# A helical minibinder for streptococcal SSU05_0194

Target, the Streptococcus nucleoid-associated protein SSU05_0194: MMNMQNMMRQAQKLQKQMEKSQAELAATQFTGSSVQDLVTATFTGDKKLVSIDFKADVVDADDLETLQEMTIQAVNAALTKVDEATQKKLGAFAGKLPF

Starting design: NSSSSSSSPSFDTLRNAIRKLIRIFQRYIRRRRDEEEDEEEEEEEEEELEEEIEEVIRKVLKPFARALRRARKAQ

In silico complex, binder last:
């Protein structure tokens, strides 16, 4: 027989834990880099771009294609880290579900 | 009836499922508190509650867990 107030309290506790985990993720920064660290991109866990850093060696007006490729590489590397951290936190909550 | 998201697993999906469960519990508690009920009515409400909870599990939480498992395998 269910204890409804206890079950509601447990669901509210899970809600607070989830909100805390989401806030922690959003406050965490994730850095991705291109090969040779020519470009480095930093995102928050809620996928807000915080910064991009360029080494002088990648800045060449005669070779914009390399700059574009290295920037894409750094951005995608950072976003992959965000996705992995998100899946890890969600996985922790999935293990608490009764199925 | 129009909230349908077939996107990858997210905190939004989990948050919405938990909010729905809390609303179900709150409605049940208020009904018990505001109405005089006999044993038969209490049993019927508990069965309705179990069905509503099971529907959230089946329609939202199980697909969420499956999508999360798929996303983690792709990593």
């Amino acid at each position: 027989m269910m204890n409804m107030q206890n079950m509601m309290r447990q669901a509210q506790k899970l809600q607070k834990q989830m909100e805390k985990s989401q806030a922690e993720l959003a406050a965490t920064q994730f850095t991705g880099s291109s090969v040779q660290d020519l470009v480095t991109a930093t995102f928050t866990g809620d996928k807000k771009l915080v910064s991009i850093d360029f080494k002088a060696d990648v800045v060449d007006a005669d070779d914009l294609e390399t700059l574009q490729e290295m920037t894409i590489q750094a951005v995608n590397a950072a976003l992959t880290k965000v996705d992995e951290a998100t899946q890890k936190k969600l996985g922790a909550f999935a293990g608490k579900l009764p199925f | 009836n129009s909230s349908s998201s077939s996107s990858s697993p997210s905190f939004d999906t989990l948050r919405n499922a938990i909010r729905k469960l809390i609303r179900i519990f709150q409605r049940y508690i208020r009904r018990r508190r505001d109405e005089e009920e006999d044993e038969e009515e209490e049993e019927e409400e508990e069965e309705e509650l179990e069905e509503e909870i099971e529907e959230v599990i089946r329609k939202v939480l199980k697909p969420f867990a499956r999508a999360l498992r798929r996303a983690r395998k792709a990593q």

The site is largely helical. The binder's first helix follows the target from Met4 to Gln22 and also reaches target Thr86, Leu90 and Phe93. Its second helix meets target Met2 and Met4 at one end, and Gln87, Leu90 and the terminal Phe99 farther along.

All structures and binding outcomes here come from computation, not experiment. Each mutant is made from, and compared with, the best design so far, and only improvements are carried forward.

## p.Arg72Tyr

Binder Arg72, in the second helix, grazes target Gln87 and Gly91. The predicted effect of tyrosine here is negative. The ring finds no lasting partner, and binder Leu68 loses target Gln87, though a few contacts form elsewhere. A flexible arginine may suit this polar edge better than a rigid ring.

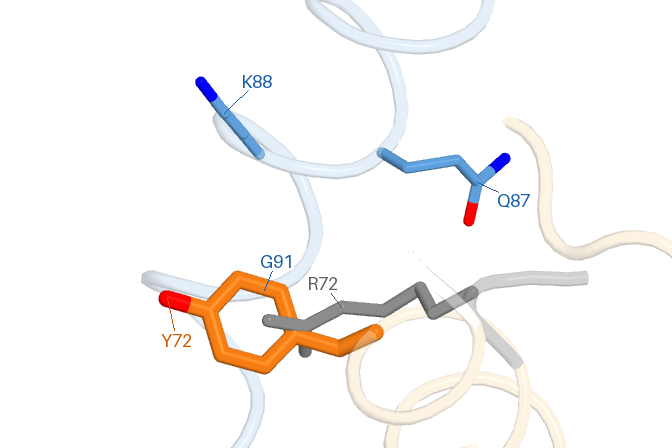
p.Arg72Tyr, with the old side chain in gray, the new in orange, and target Gln87, Lys88 and Gly91 in blue. These views use one predicted model apiece and draw its polar contacts as dashes; the discussion ignores those that don't recur across predictions.

## p.Lys62Trp

Binder Lys62, in the second helix, rests against target Phe99. Tryptophan is computed to be unfavorable. It still meets Phe99, so the local contacts do not explain the result. Farther off, the changes are mixed, and include binder Ile18 losing target Met18.

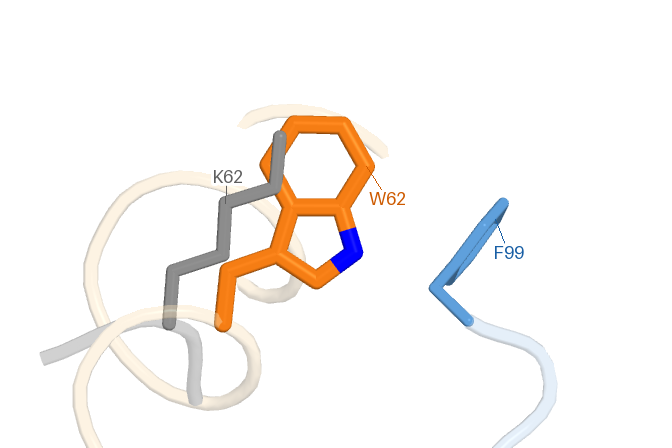
p.Lys62Trp beside target Phe99.

## p.Ser10Lys

Binder Ser10 lies in the loop before the first helix, in faint contact with target Leu90. With lysine, the predicted effect is strongly negative. The complex cannot be modelled reliably, so no new contacts can be described. A long, charged side chain may be hard to accommodate so near the hydrophobic interface.

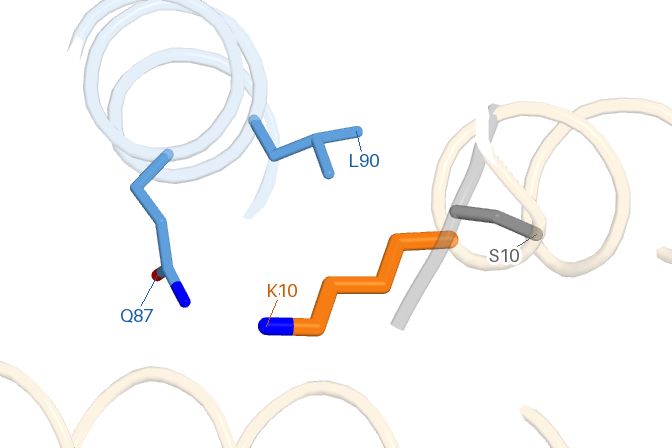
p.Ser10Lys with target Gln87 and Leu90.

## p.Leu68Gln

Binder Leu68, in the second helix, lies against target Gln87 and Leu90. Glutamine is computed to be highly unfavorable. Yet it hydrogen-bonds to target Gln87 and the Gly91 backbone, and contacts Leu90, Gly91 and Ala94. Those bonds probably fail to repay the cost of taking an amide out of water and giving up leucine's nonpolar surface.

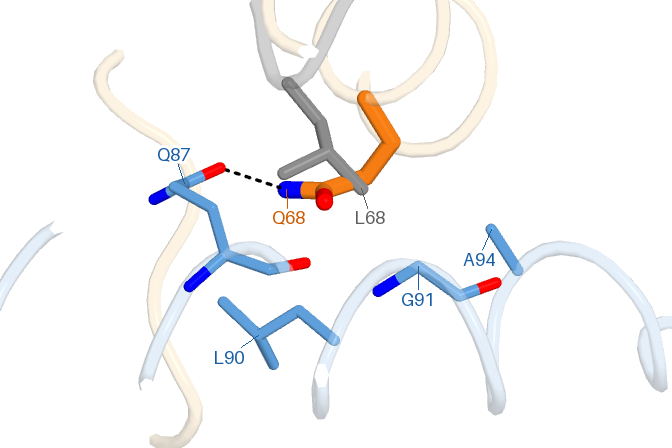
p.Leu68Gln among target Gln87, Leu90, Gly91 and Ala94.

## p.Ala65Leu

Binder Ala65, in the second helix, only just reaches target Phe99. The predicted effect of leucine is positive, and this mutant becomes the best design so far. The larger side chain nestles against target Ala94, Leu97 and Phe99. It likely fills a hydrophobic space at the target's C-terminal end that alanine's methyl group leaves open.

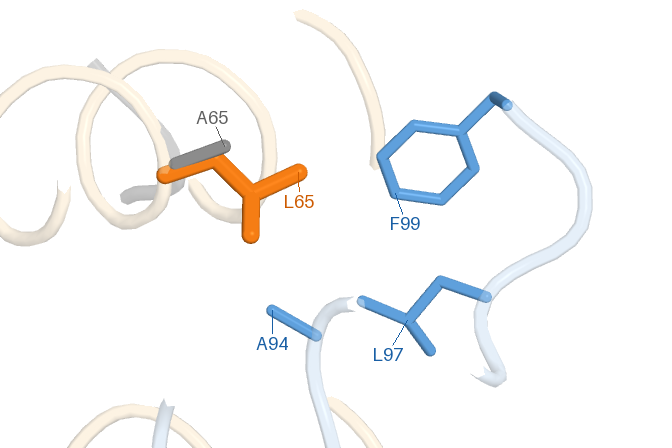
p.Ala65Leu with target Ala94, Leu97 and Phe99.

## p.Leu68Ile

In the design now carrying Leu65, binder Leu68 still contacts target Gln87 and Leu90. Its isomer isoleucine is computed to be unfavorable. It keeps Leu90 but misses Gln87, which binder Arg72 also loses. Together with the glutamine result, this suggests that the position needs both leucine's nonpolar character and its shape, which branches farther from the backbone.

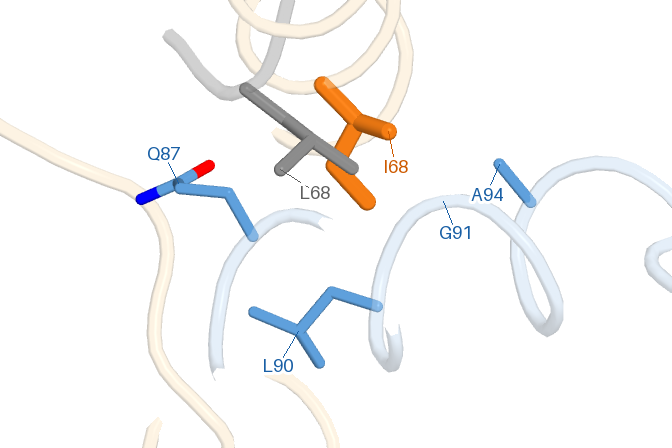
p.Leu68Ile among target Gln87, Leu90, Gly91 and Ala94.

## p.Phe25Leu

Binder Phe25, in the first helix, covers target Met4, Met7 and Met8. Leucine is computed to be favorable and joins Leu65 in the best design so far. It keeps Met7 and Met8 but gives up Met4. Binder Ile22 now reaches target Met8 and binder Arg32 reaches target Met4, while binder Tyr28 eases away from Met4. The smaller side chain may let the helix settle more comfortably among these methionines.

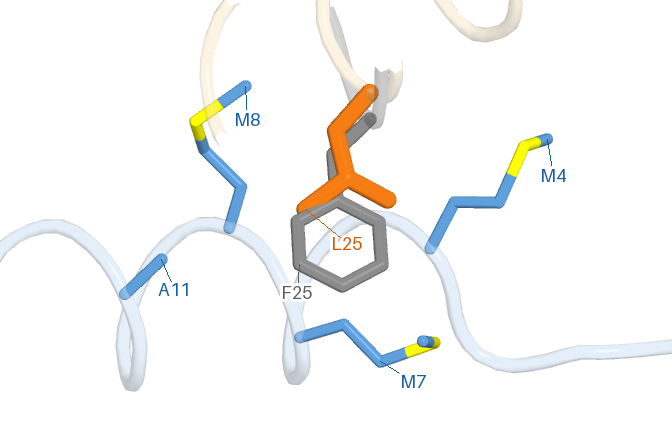
p.Phe25Leu facing target Met4, Met7, Met8 and Ala11.

## p.Phe11Tyr

Binder Phe11, at the start of the first helix, sits among target Met18, Ser21, Gln22, Leu25, Thr86, Lys89 and Leu90. The predicted effect of tyrosine is neutral, so phenylalanine stays. Tyrosine adds a hydrogen bond to Ser21, loses Lys89 and retains the rest. The shared aromatic ring probably does most of the work.

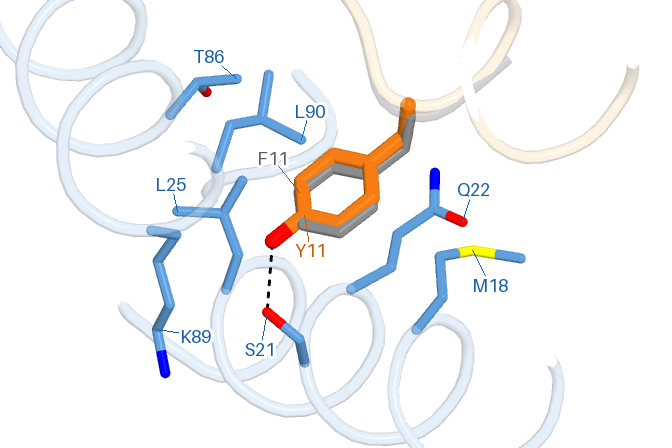
p.Phe11Tyr surrounded by target Met18, Ser21, Gln22, Leu25, Thr86, Lys89 and Leu90.

## p.Arg19Gln

Binder Arg19, in the first helix, brushes target Gln15. Glutamine is computed to make no real difference. It touches Gln15 just as lightly, which suggests that the positive charge adds little at this margin.

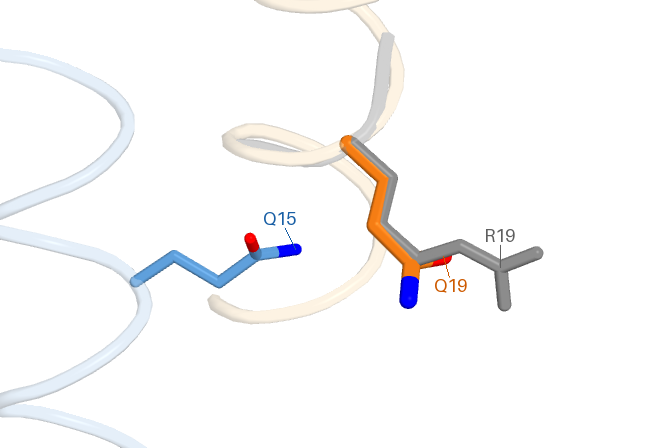
p.Arg19Gln near target Gln15.

## p.Glu50Met

Binder Glu50, in the second helix, leans on target Met2. Changing it to methionine has a negligible predicted effect. The Met2 contact persists, and since that residue lies in the target's N-terminal loop, it may be too exposed to reward a more hydrophobic partner.

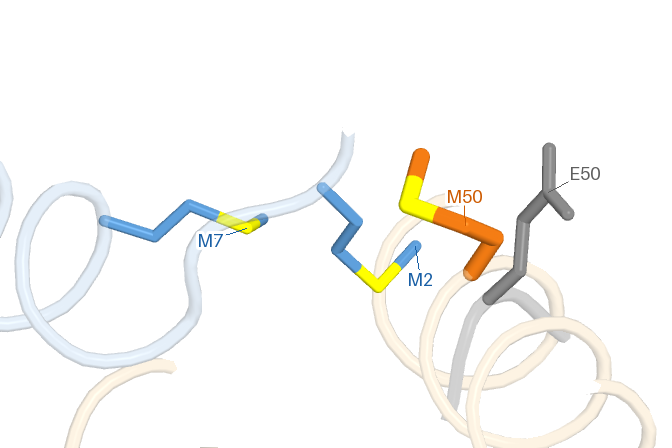
p.Glu50Met with target Met2 and Met7.

## p.Ser10Thr

Binder Ser10 still skims target Leu90 from its loop. Threonine is computed to be neutral. The contact remains marginal. Set beside lysine, this suggests that the position accepts a small, uncharged side chain, with nothing gained from an extra methyl group.

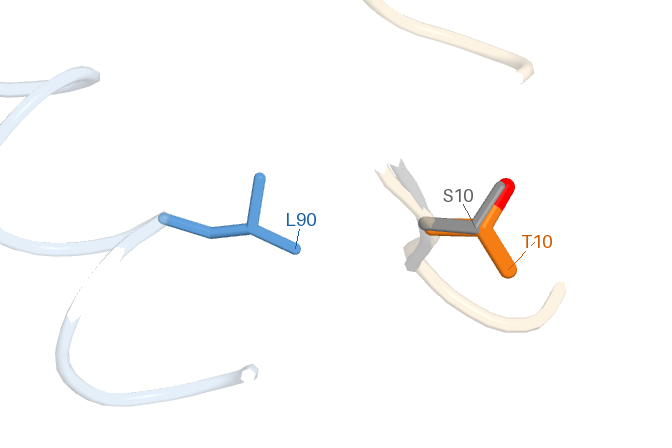
p.Ser10Thr near target Leu90.

## p.Tyr28Phe

Binder Tyr28, in the first helix, now makes only glancing contact with target Met4. For phenylalanine, the predicted effect is essentially nil. The ring stays at the fringe of Met4, and the hydroxyl appears dispensable.

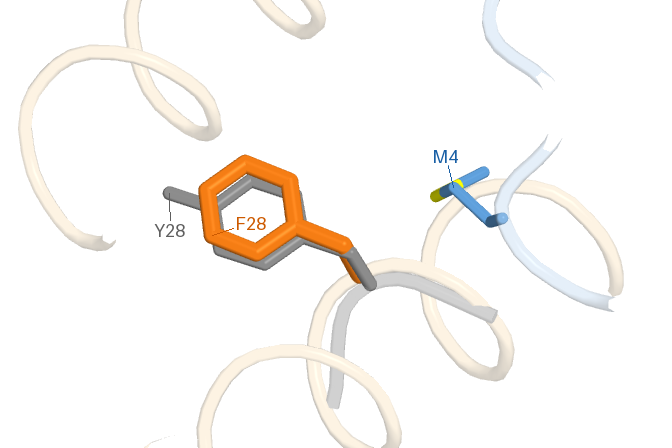
p.Tyr28Phe near target Met4.

## p.Leu49Glu

Binder Leu49, in the second helix, presses against target Met2 and Met4. The predicted effect of glutamate is negative. It loses Met2 and scarcely reaches Met4. Binder Ile29 and Arg32 also lose target Met4, which instead meets binder Leu25, Tyr28 and Glu50. A carboxylate is probably poor cover for these methionines, even though the neighboring position accommodates one.

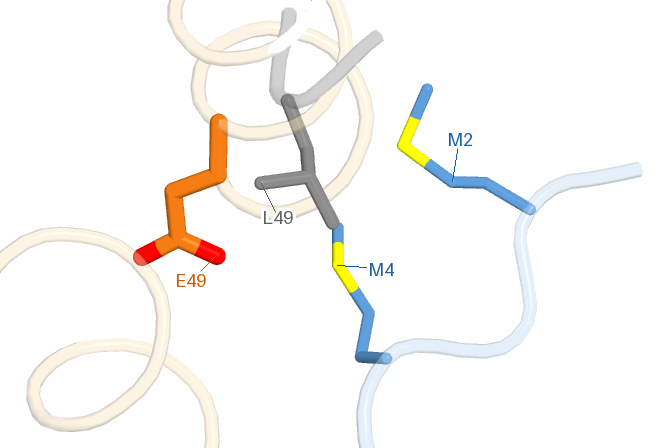
p.Leu49Glu with target Met2 and Met4.

## p.Ile29Asp

Binder Ile29, in the first helix, bridges target Met4 and Met8. Aspartate is computed to be strongly unfavorable. It keeps no consistent contact with the target, while binder Ile22 loses target Met8 and binder Arg32 loses target Met4. Short and charged, aspartate likely leaves this hydrophobic patch poorly covered, and its low helix propensity may add to the cost.

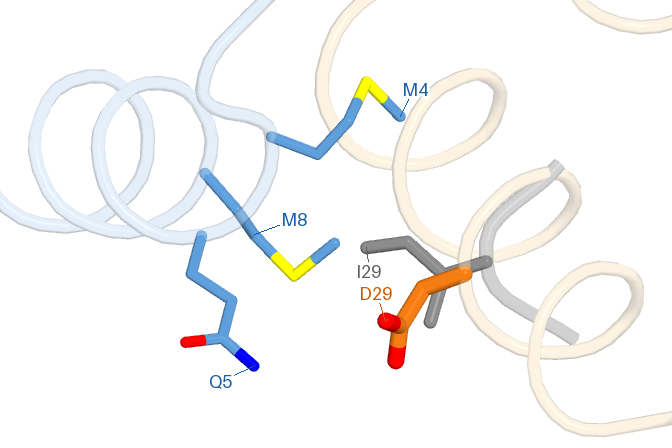
p.Ile29Asp with target Met4, Gln5 and Met8.

## p.Glu46Leu

Binder Glu46, in the second helix, lies alongside target Met1 and Met2. Leucine has a negative predicted effect. Although it might seem a natural match for methionine, it makes no stable target contact, and at the far end binder Phe11 and Arg15 lose target Met18. Glutamate may better suit the target's free N-terminus, but the contacts do not establish why.

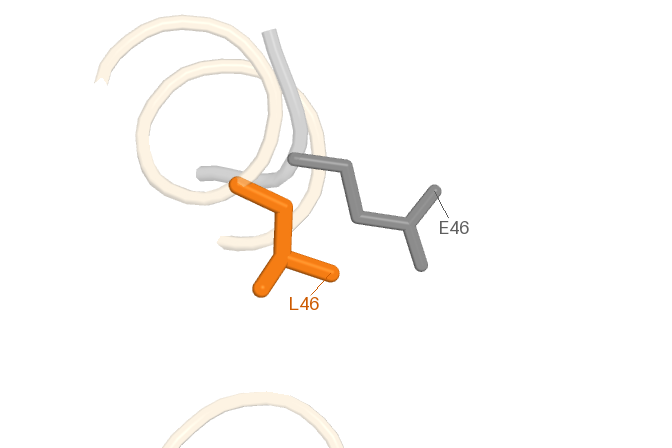
p.Glu46Leu, with the old binder overlaid on the new pose and no target residue near enough to draw.

## p.Ile18Ala

Binder Ile18, midway along the first helix, fits against target Leu14, Gln15, Met18 and Phe93. Alanine is computed to be very unfavorable. It only grazes target Ala11, Gln15 and Met18, and binder Arg15 loses target Met18 too. Trimming the side chain probably opens a cavity where the binder meets both target helices.

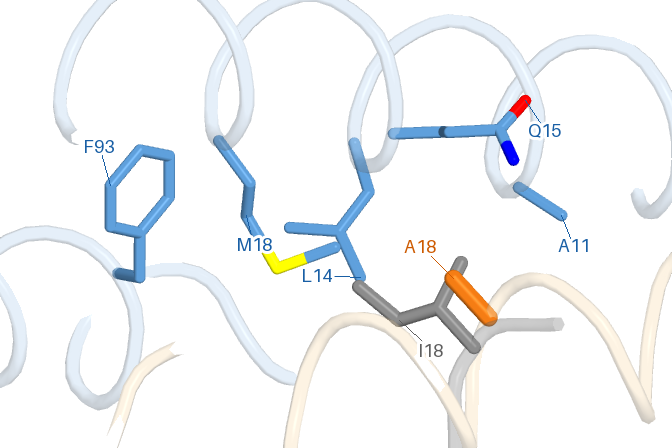
p.Ile18Ala among target Ala11, Leu14, Gln15, Met18 and Phe93.

## p.Phe64Val

Binder Phe64, in the second helix, sits against target Leu90. With valine comes a large negative predicted effect. It has no persistent target partner, and distant contacts around target Met2 and Met4 rearrange. Valine is presumably too short to reach Leu90, and the lost ring may also have braced the binder's helices against each other.

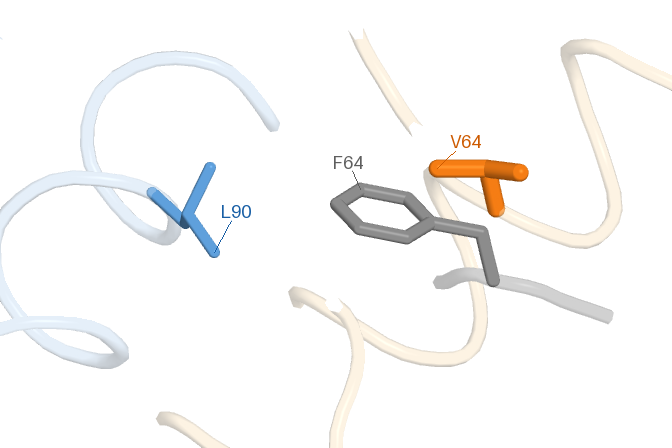
p.Phe64Val beside target Leu90.

## p.Glu50Leu

Binder Glu50 still rests on target Met2. The predicted effect of leucine is neutral, and glutamate is retained. Leucine keeps the Met2 contact, as methionine does, so this position seems largely indifferent to charge among the side chains tried.

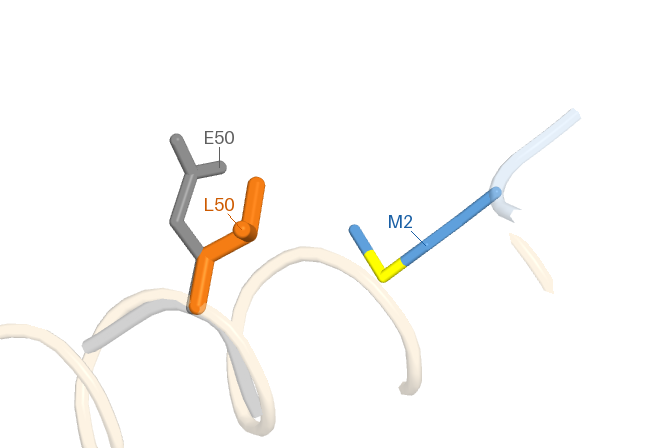
p.Glu50Leu beside target Met2.

## The final design: p.Phe25Leu/p.Ala65Leu

The overall best design carries these two edits. It is computed to be far more favorable than the starting design, and its interface is predicted with confidence.

Final sequence: NSSSSSSSPSFDTLRNAIRKLIRILQRYIRRRRDEEEDEEEEEEEEEELEEEIEEVIRKVLKPFLRALRRARKAQ

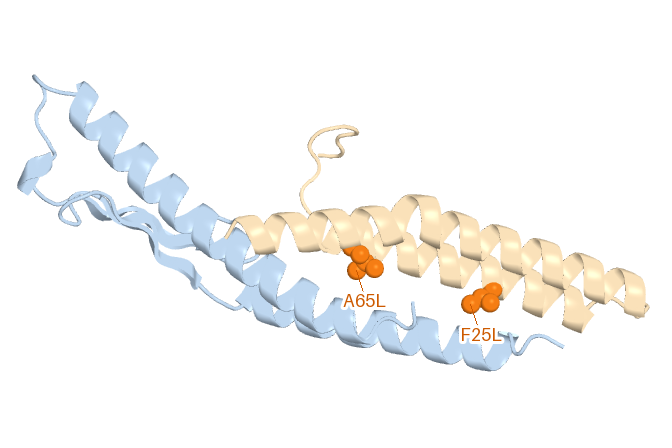
The final complex, with the target in pale blue, the binder in pale orange and the changed side chains, Leu25 and Leu65, as orange spheres.

## What this target wants from a binder

The predictions favor well-fitted hydrophobic side chains along both binder helices. On the first, binder position 11 takes an aromatic ring, either phenylalanine or tyrosine, between target Met18 and Leu90. Binder Ile18 supplies bulk against target Leu14, Met18 and Phe93. Target Met4, Met7 and Met8 are best served, among the variants tried, by binder Leu25 and Ile29. Binder Leu14, Ile22 and Arg15, which hydrogen-bonds to target Gln22, also line the interface but are untested.

On the second helix, the predictions favor binder Leu49 against target Met2 and Met4, a large ring at binder position 64 against target Leu90, and binder Leu65 reaching target Ala94, Leu97 and Phe99. Binder position 68 prefers leucine to both a polar substitute and its own isomer.

They disfavor shrinking binder Ile18 or Phe64, placing acids at binder positions 29 or 49, and putting lysine at position 10. Extra hydrophobic surface at the margins is no sure gain: binder Glu46, Lys62 and Arg72 each fare better than the replacement tried. Binder positions 19, 28 and 50 tolerate the edits tested without benefit. New hydrogen bonds bring no predicted improvement at binder positions 11 or 68, so matching nonpolar shape looks the more promising approach to this target.